The target is [Ribosomal protein bS18]-alanine N-acetyltransferase from Acidobacteriota.

Target sequence: MLAIEQASFTNPWTRDMYLAELENRGVSYCFLARNDAGRVVGFCSFWRILDELHINNLAVLPEHRRTGVGSALLAHVLKEGERLGAHRATLEVRRSNDAARLLYERFGFSVRGVRQAYYTGPVEDALVLWREGLTAAAGS

Starting minibinder sequence: MSPRLFKKLHDIFMRLAEKAIAKANPENAKTLRQFAAEGRKLYAQGDVLGFQFLVVDFIEFVENN

The predicted pose of the binder on its target:
Amino acid sequence: MLAIEQASFTNPWTRDMYLAELENRGVSYCFLARNDAGRVVGFCSFWRILDELHINNLAVLPEHRRTGVGSALLAHVLKEGERLGAHRATLEVRRSNDAARLLYERFGFSVRGVRQAYYTGPVEDALVLWREGLTAAAGS
Amino acid sequence: MSPRLFKKLHDIFMRLAEKAIAKANPENAKTLRQFAAEGRKLYAQGDVLGFQFLVVDFIEFVENN
């Protein structure tokens, strides 16, 4: 039903947007979620830097939220991070975004810090979350 | 790359470089301090592409040394 795939540089929709990140090969990754009709309904982008996985974006189309797309993307990305040699993962989330925070906490992330005024439009603090270990089952 | 992501990459790099310096032998620590100095320079210049190449080279050095 849901298909998750890495964004391809041979894909004309993504090629030019990833040229700078291509030059960092082995660091920057993006995975797409597609529905049965082949439409992209979500994506997750991350960096792998040494033993750390840095999740930069997890986005799901509004009409597909709360349908498991975000969970499926996150589970896939954590598995890929482990395959790539990461042993811990981190991300930021708006302080007000309880739904995303709870999702990440179900996947074993915990709040470890705050970055003041990290976001704009509107200005808002970020919570910094970490998960130690990528070999354990997600959401434990 | 957005300004927020550029700053994020810079902050991650500087933290990891400092951590690597603290663990390195004196010879490797000298090289790692040169990476850190170049990172500060490229970030101050707003040189996003140059900074990305630096991060790749840094990771390669740490993984091979």

Every structure and outcome here is a computed prediction, untested in the laboratory.

Problem: What does Arg15Tyr, in the binder's first helix, do to the starting design?

Solution: It is predicted to be harmful, so the starting design remains the parent, the best so far. Arg15 forms a salt bridge with target Glu52 and rests against target Trp130. Tyrosine lacks the positive charge, a likely problem, though the variant cannot be placed reliably enough to tell.

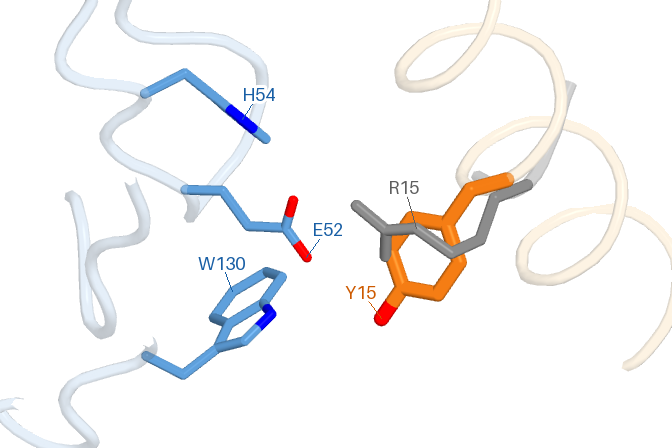
Arg15Tyr near target Glu52, His54 and Trp130, with the old side chain gray, the new one orange and target residues blue. Only one of the repeated predictions is pictured each time, with dashes for its possible hydrogen bonds; a bond that most other predictions lack is treated as absent in the text.

Problem: How does Ile12Leu, on the same helix, compare with the parent?

Solution: Predicted affinity decreases, and the swap is dropped. Ile12 nestles against target Trp47 and His54, while the leucine variant has no dependable placement. Both residues are hydrophobic and equal in size, so the position of the branch may matter.

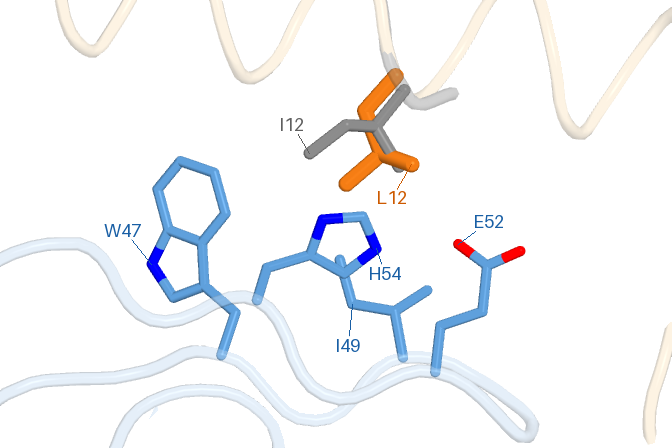
Ile12Leu beside target Trp47, Ile49, Glu52 and His54.

Problem: What happens with Arg15His?

Solution: The result is a predicted loss, again with an uncertain binding arrangement, and Arg15 stays. Histidine is shorter and mostly uncharged at neutral pH. Like tyrosine, it probably cannot replace arginine's pairing with target Glu52.

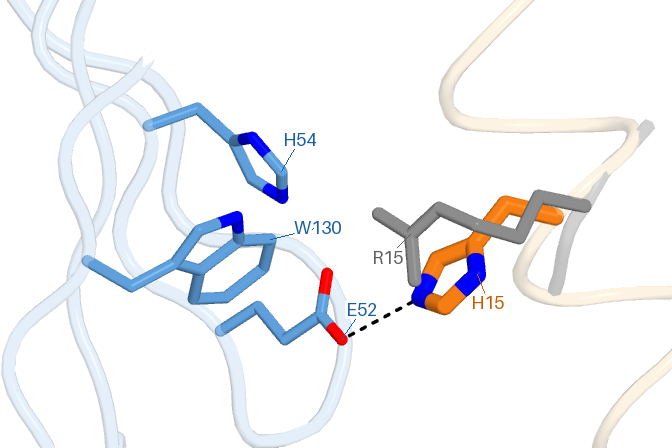
Arg15His with target Glu52, His54 and Trp130.

Problem: What is the effect of Lys7Arg in the first helix?

Solution: It brings a large predicted gain and becomes the parent. Lys7 has no persistent target contact, and Arg7 only grazes target Gln116, Ala117 and Tyr118. However, binder Asp11, one turn along, gains a salt bridge with target Arg115, so the benefit may be partly indirect.

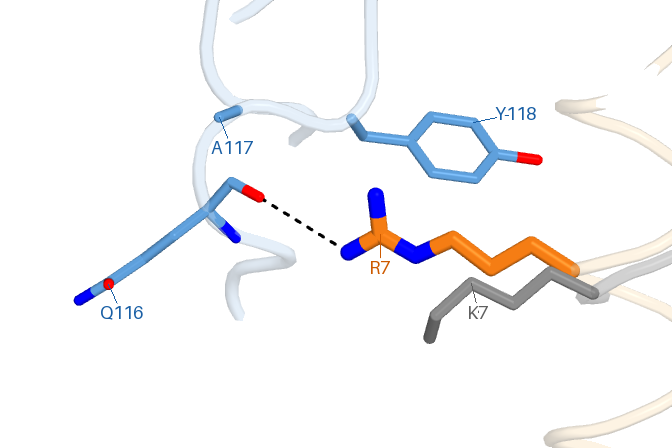
Lys7Arg alongside target Gln116, Ala117 and Tyr118.

Problem: How does the new parent respond to His10Phe in the first helix?

Solution: The predicted effect is positive, and Phe10 is carried forward. Neither side chain holds a lasting contact with the target, so the interface offers no explanation. Phenylalanine might stabilize the binder's own fold.

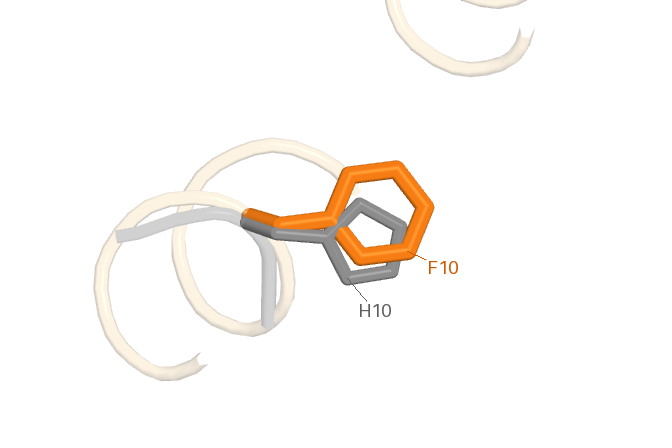
His10Phe, with no target residue close enough to draw.

Problem: What comes of Leu5Ala, near the start of the first helix?

Solution: Predicted affinity decreases, and Leu5 is retained. Leucine lies against target Trp47 and Asn56, whereas alanine reaches only Trp47. A methyl group may cover too little of this surface. The loss comes despite contacts gained elsewhere: binder Met1 with target Trp47, binder Leu16 with target Leu50, and a hydrogen bond from binder Arg4 to the backbone of target Tyr118.

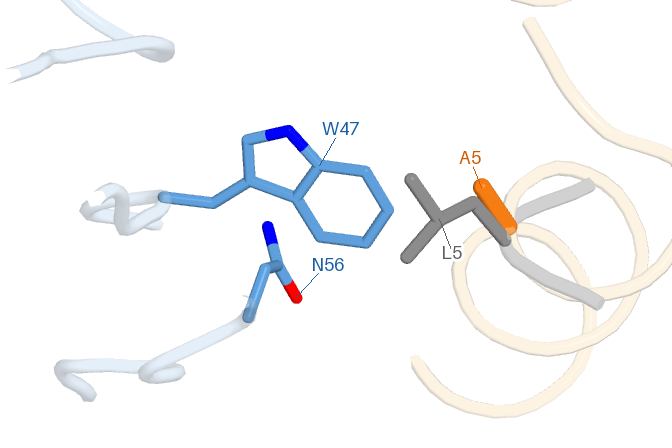
Leu5Ala next to target Trp47 and Asn56.

Problem: How does Asp11Glu, in the first helix, fare?

Solution: It is predicted to be harmless but no improvement, so the parent stands. Both acids form the salt bridge with target Arg115, whose flexible side chain can presumably accommodate either length.

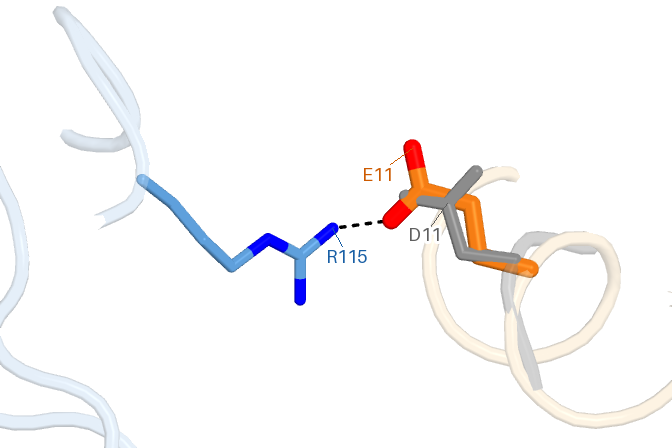
Asp11Glu with target Arg115.

Problem: What does Val56Leu do in the binder's third helix?

Solution: Predicted affinity is about the same, and Val56 stays. Valine touches target Arg25, and leucine extends to target Glu21 and Leu22 as well. Binder Met1 also meets target Trp47, binder Lys8 meets target Tyr118, and binder Arg7 hydrogen-bonds to the backbone of target Gln116. More contact does not necessarily mean stronger predicted binding.

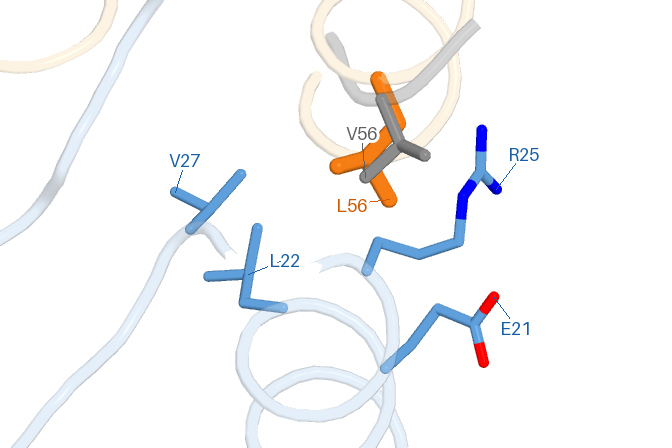
Val56Leu near target Glu21, Leu22, Arg25 and Val27.

Problem: What follows from Leu49Arg, also in the third helix?

Solution: This swap is predicted to be helpful and joins the parent. Old and new side chains both lean on target Tyr18, so the contacts do not account for the gain. Arginine may suit a partly exposed site, since it can lie along an aromatic ring while keeping its charge in water.

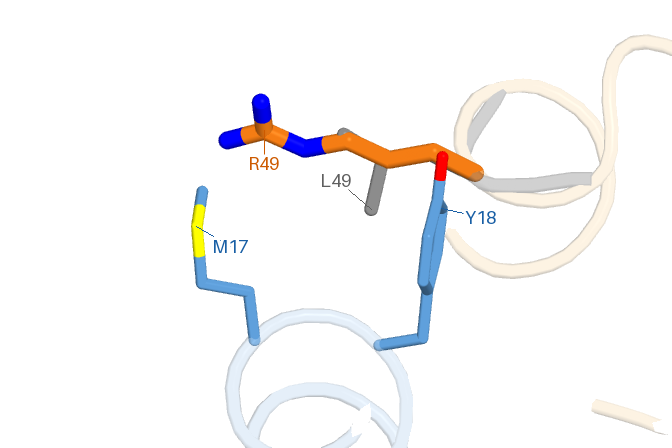
Leu49Arg beside target Met17 and Tyr18.

Problem: With Arg49 in place, what does Asp11Glu do?

Solution: The predicted effect is neutral, and Asp11 is kept. The salt bridge to target Arg115 persists, and binder Ile59 picks up contact with target Leu50. Either acid seems adequate here.

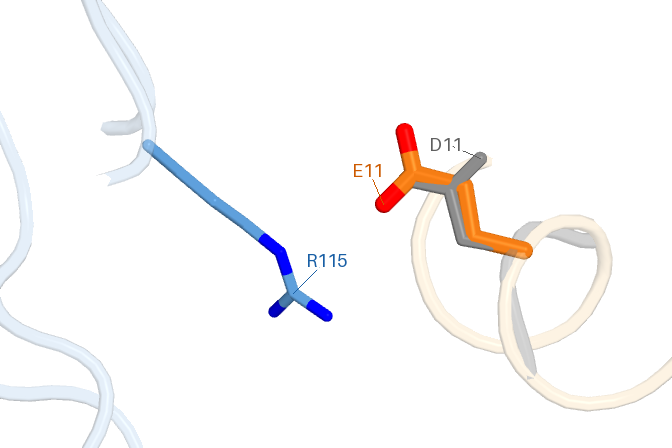
Asp11Glu and target Arg115.

Problem: How does Lys8Ile, in the first helix, compare with the parent?

Solution: It causes a large predicted loss and is discarded. Lys8 runs along target Trp47 and Glu92, forms a salt bridge with that glutamate, and hydrogen-bonds to target Asn56 and the backbone of target Ile55. The variant has no trustworthy placement, plausibly because isoleucine's side chain can make none of those polar interactions.

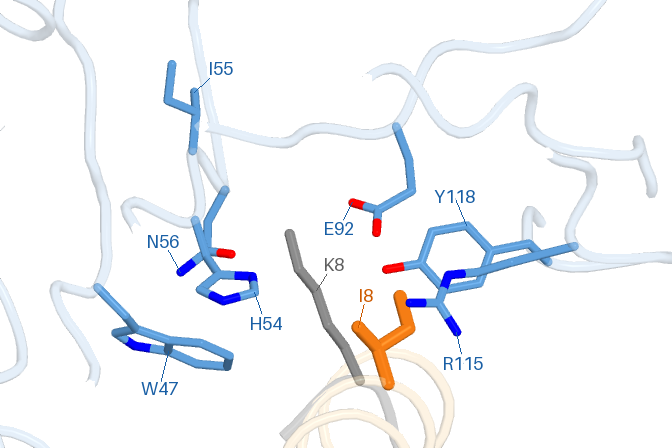
Lys8Ile overlaid on the earlier design's pose, among target Trp47, His54, Ile55, Asn56, Glu92, Arg115 and Tyr118.

Problem: What is the outcome of Glu63Leu, near the end of the third helix?

Solution: The predicted effect is negative, so Glu63 remains. Glutamate touches target Leu50 and forms a salt bridge with target Arg48. Leucine preserves only the Leu50 contact, which suggests that the charge pair is worth more than a hydrophobic side chain here.

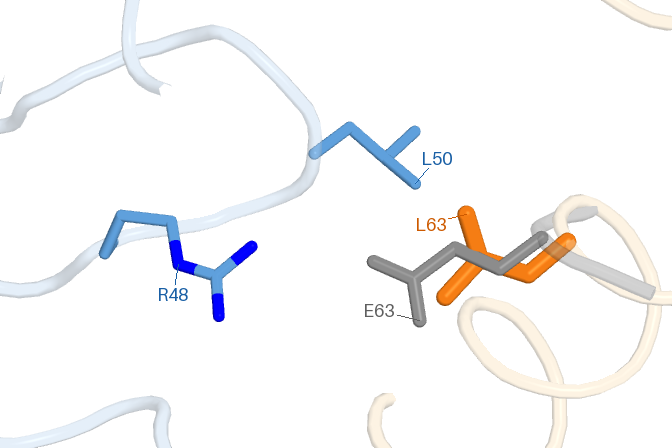
Glu63Leu with target Arg48 and Leu50.

Problem: What does Leu5Asn do?

Solution: Predicted affinity barely changes, and the parent is kept. Like alanine, asparagine holds on to target Trp47 and loses target Asn56, while elsewhere binder Ile59 gains target Leu50. Losing Asn56 is therefore unlikely to explain alanine's result by itself, and side-chain size may be more relevant.

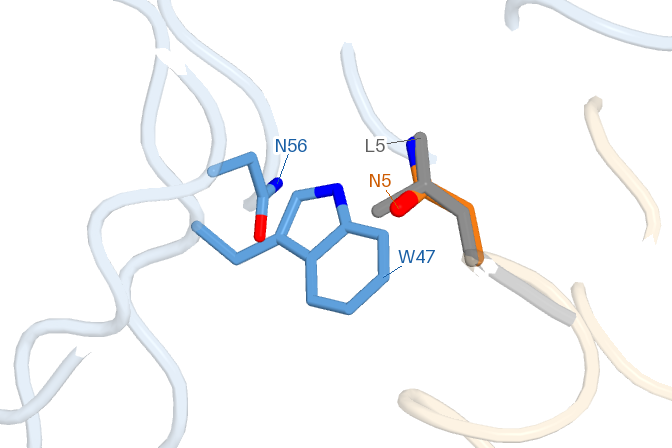
Leu5Asn beside target Trp47 and Asn56.

Problem: How does the parent respond to Lys8Ala?

Solution: Predicted affinity decreases sharply, and Lys8 stays. No reliable binding arrangement emerges. Alanine removes both the long chain beside target Trp47 and the amine that engages target Ile55, Asn56 and Glu92. Since even a small residue fares badly, crowding alone is unlikely to explain isoleucine's result.

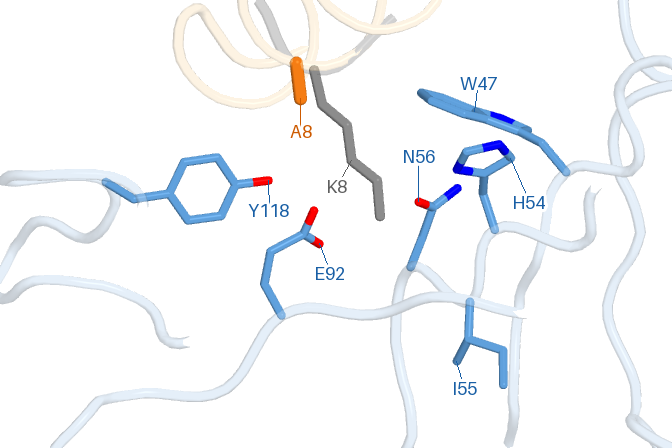
Lys8Ala overlaid on the earlier design's pose, among target Trp47, His54, Ile55, Asn56, Glu92 and Tyr118.

Problem: What happens with Leu5Ile?

Solution: It is predicted to be harmless, with no advantage, and is not adopted. Isoleucine keeps target Trp47 but not Asn56, and binder Arg49 loses touch with target Tyr18. Together with asparagine, this suggests that a medium-sized side chain suffices, whether polar or not.

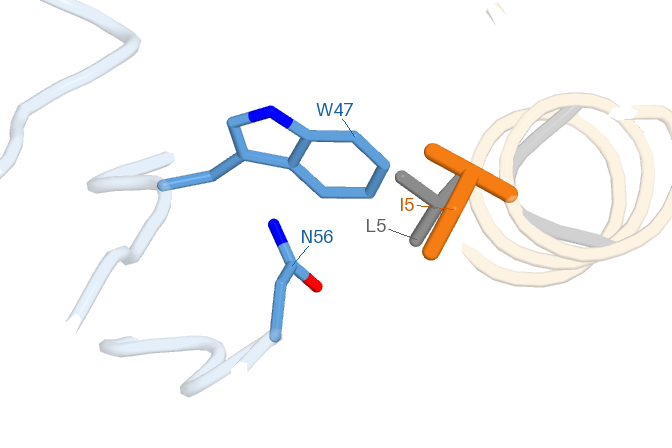
Leu5Ile near target Trp47 and Asn56.

Problem: What is the effect of Lys8Met?

Solution: It is predicted to be very harmful, and the parent is unchanged. Methionine comes close to lysine's long, unbranched shape, yet this variant cannot be positioned with confidence either. That points to the charged amine, with its salt bridge and hydrogen bonds, as what all three replacements lack.

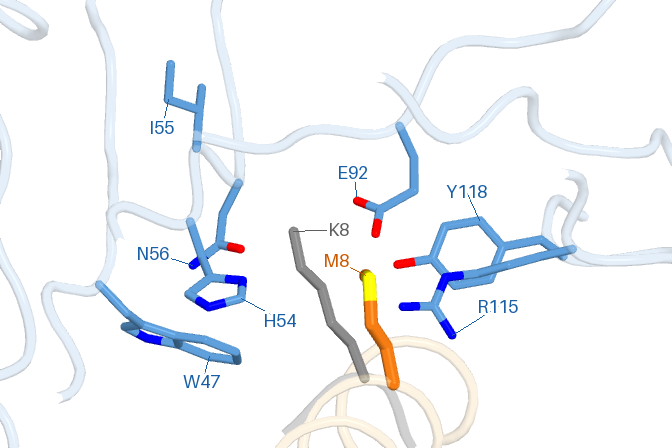
Lys8Met overlaid on the earlier design's pose, among target Trp47, His54, Ile55, Asn56, Glu92, Arg115 and Tyr118.

Problem: How does Val56Leu fare in the parent carrying Arg49?

Solution: There is no clear predicted gain or loss, so Val56 is retained. Leucine spreads from target Arg25 to Glu21, Leu22 and Val27. Binder Gln52 gains target Leu19, while binder Arg49 loses target Tyr18. The wider coverage again brings no evident benefit.

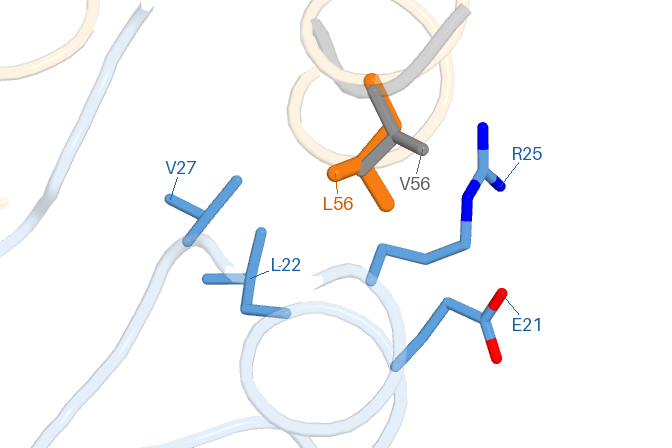
Val56Leu with target Glu21, Leu22, Arg25 and Val27.

The best design overall comes from round 9 and carries Lys7Arg/His10Phe/Leu49Arg, a large predicted gain over the start, with a confidently modelled interface.

Final sequence: MSPRLFRKLFDIFMRLAEKAIAKANPENAKTLRQFAAEGRKLYAQGDVRGFQFLVVDFIEFVENN

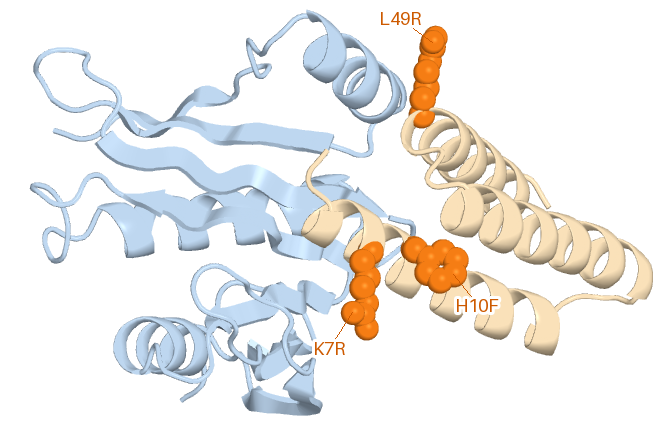
The final complex, with the target pale blue, the binder pale orange and the side chains that differ from the start as orange spheres.

The predictions favor a binder whose first helix lays charged and hydrophobic residues across the target's strands. Above all, they favor binder Lys8, with its amine among target Ile55, Asn56 and Glu92. Binder Arg15 pairs with target Glu52, and either acid at binder position 11 pairs with target Arg115. Target Trp47 is best met by binder Ile12 and a medium-sized residue at position 5.

On the binder's third helix, the predictions favor Glu63 facing target Arg48, and Arg49 beside target Tyr18. Binder Ile59 and Val62 supply hydrophobic contact with target Ile49 and Leu50, though neither is varied here. Binder Arg7 and Phe10 are also preferred, despite little or no direct contact.

The swaps to avoid, by these predictions, are uncharged replacements at binder positions 8, 15 and 63, leucine at 12 and alanine at 5. Enlarging binder Val56 to leucine adds contact without a predicted gain.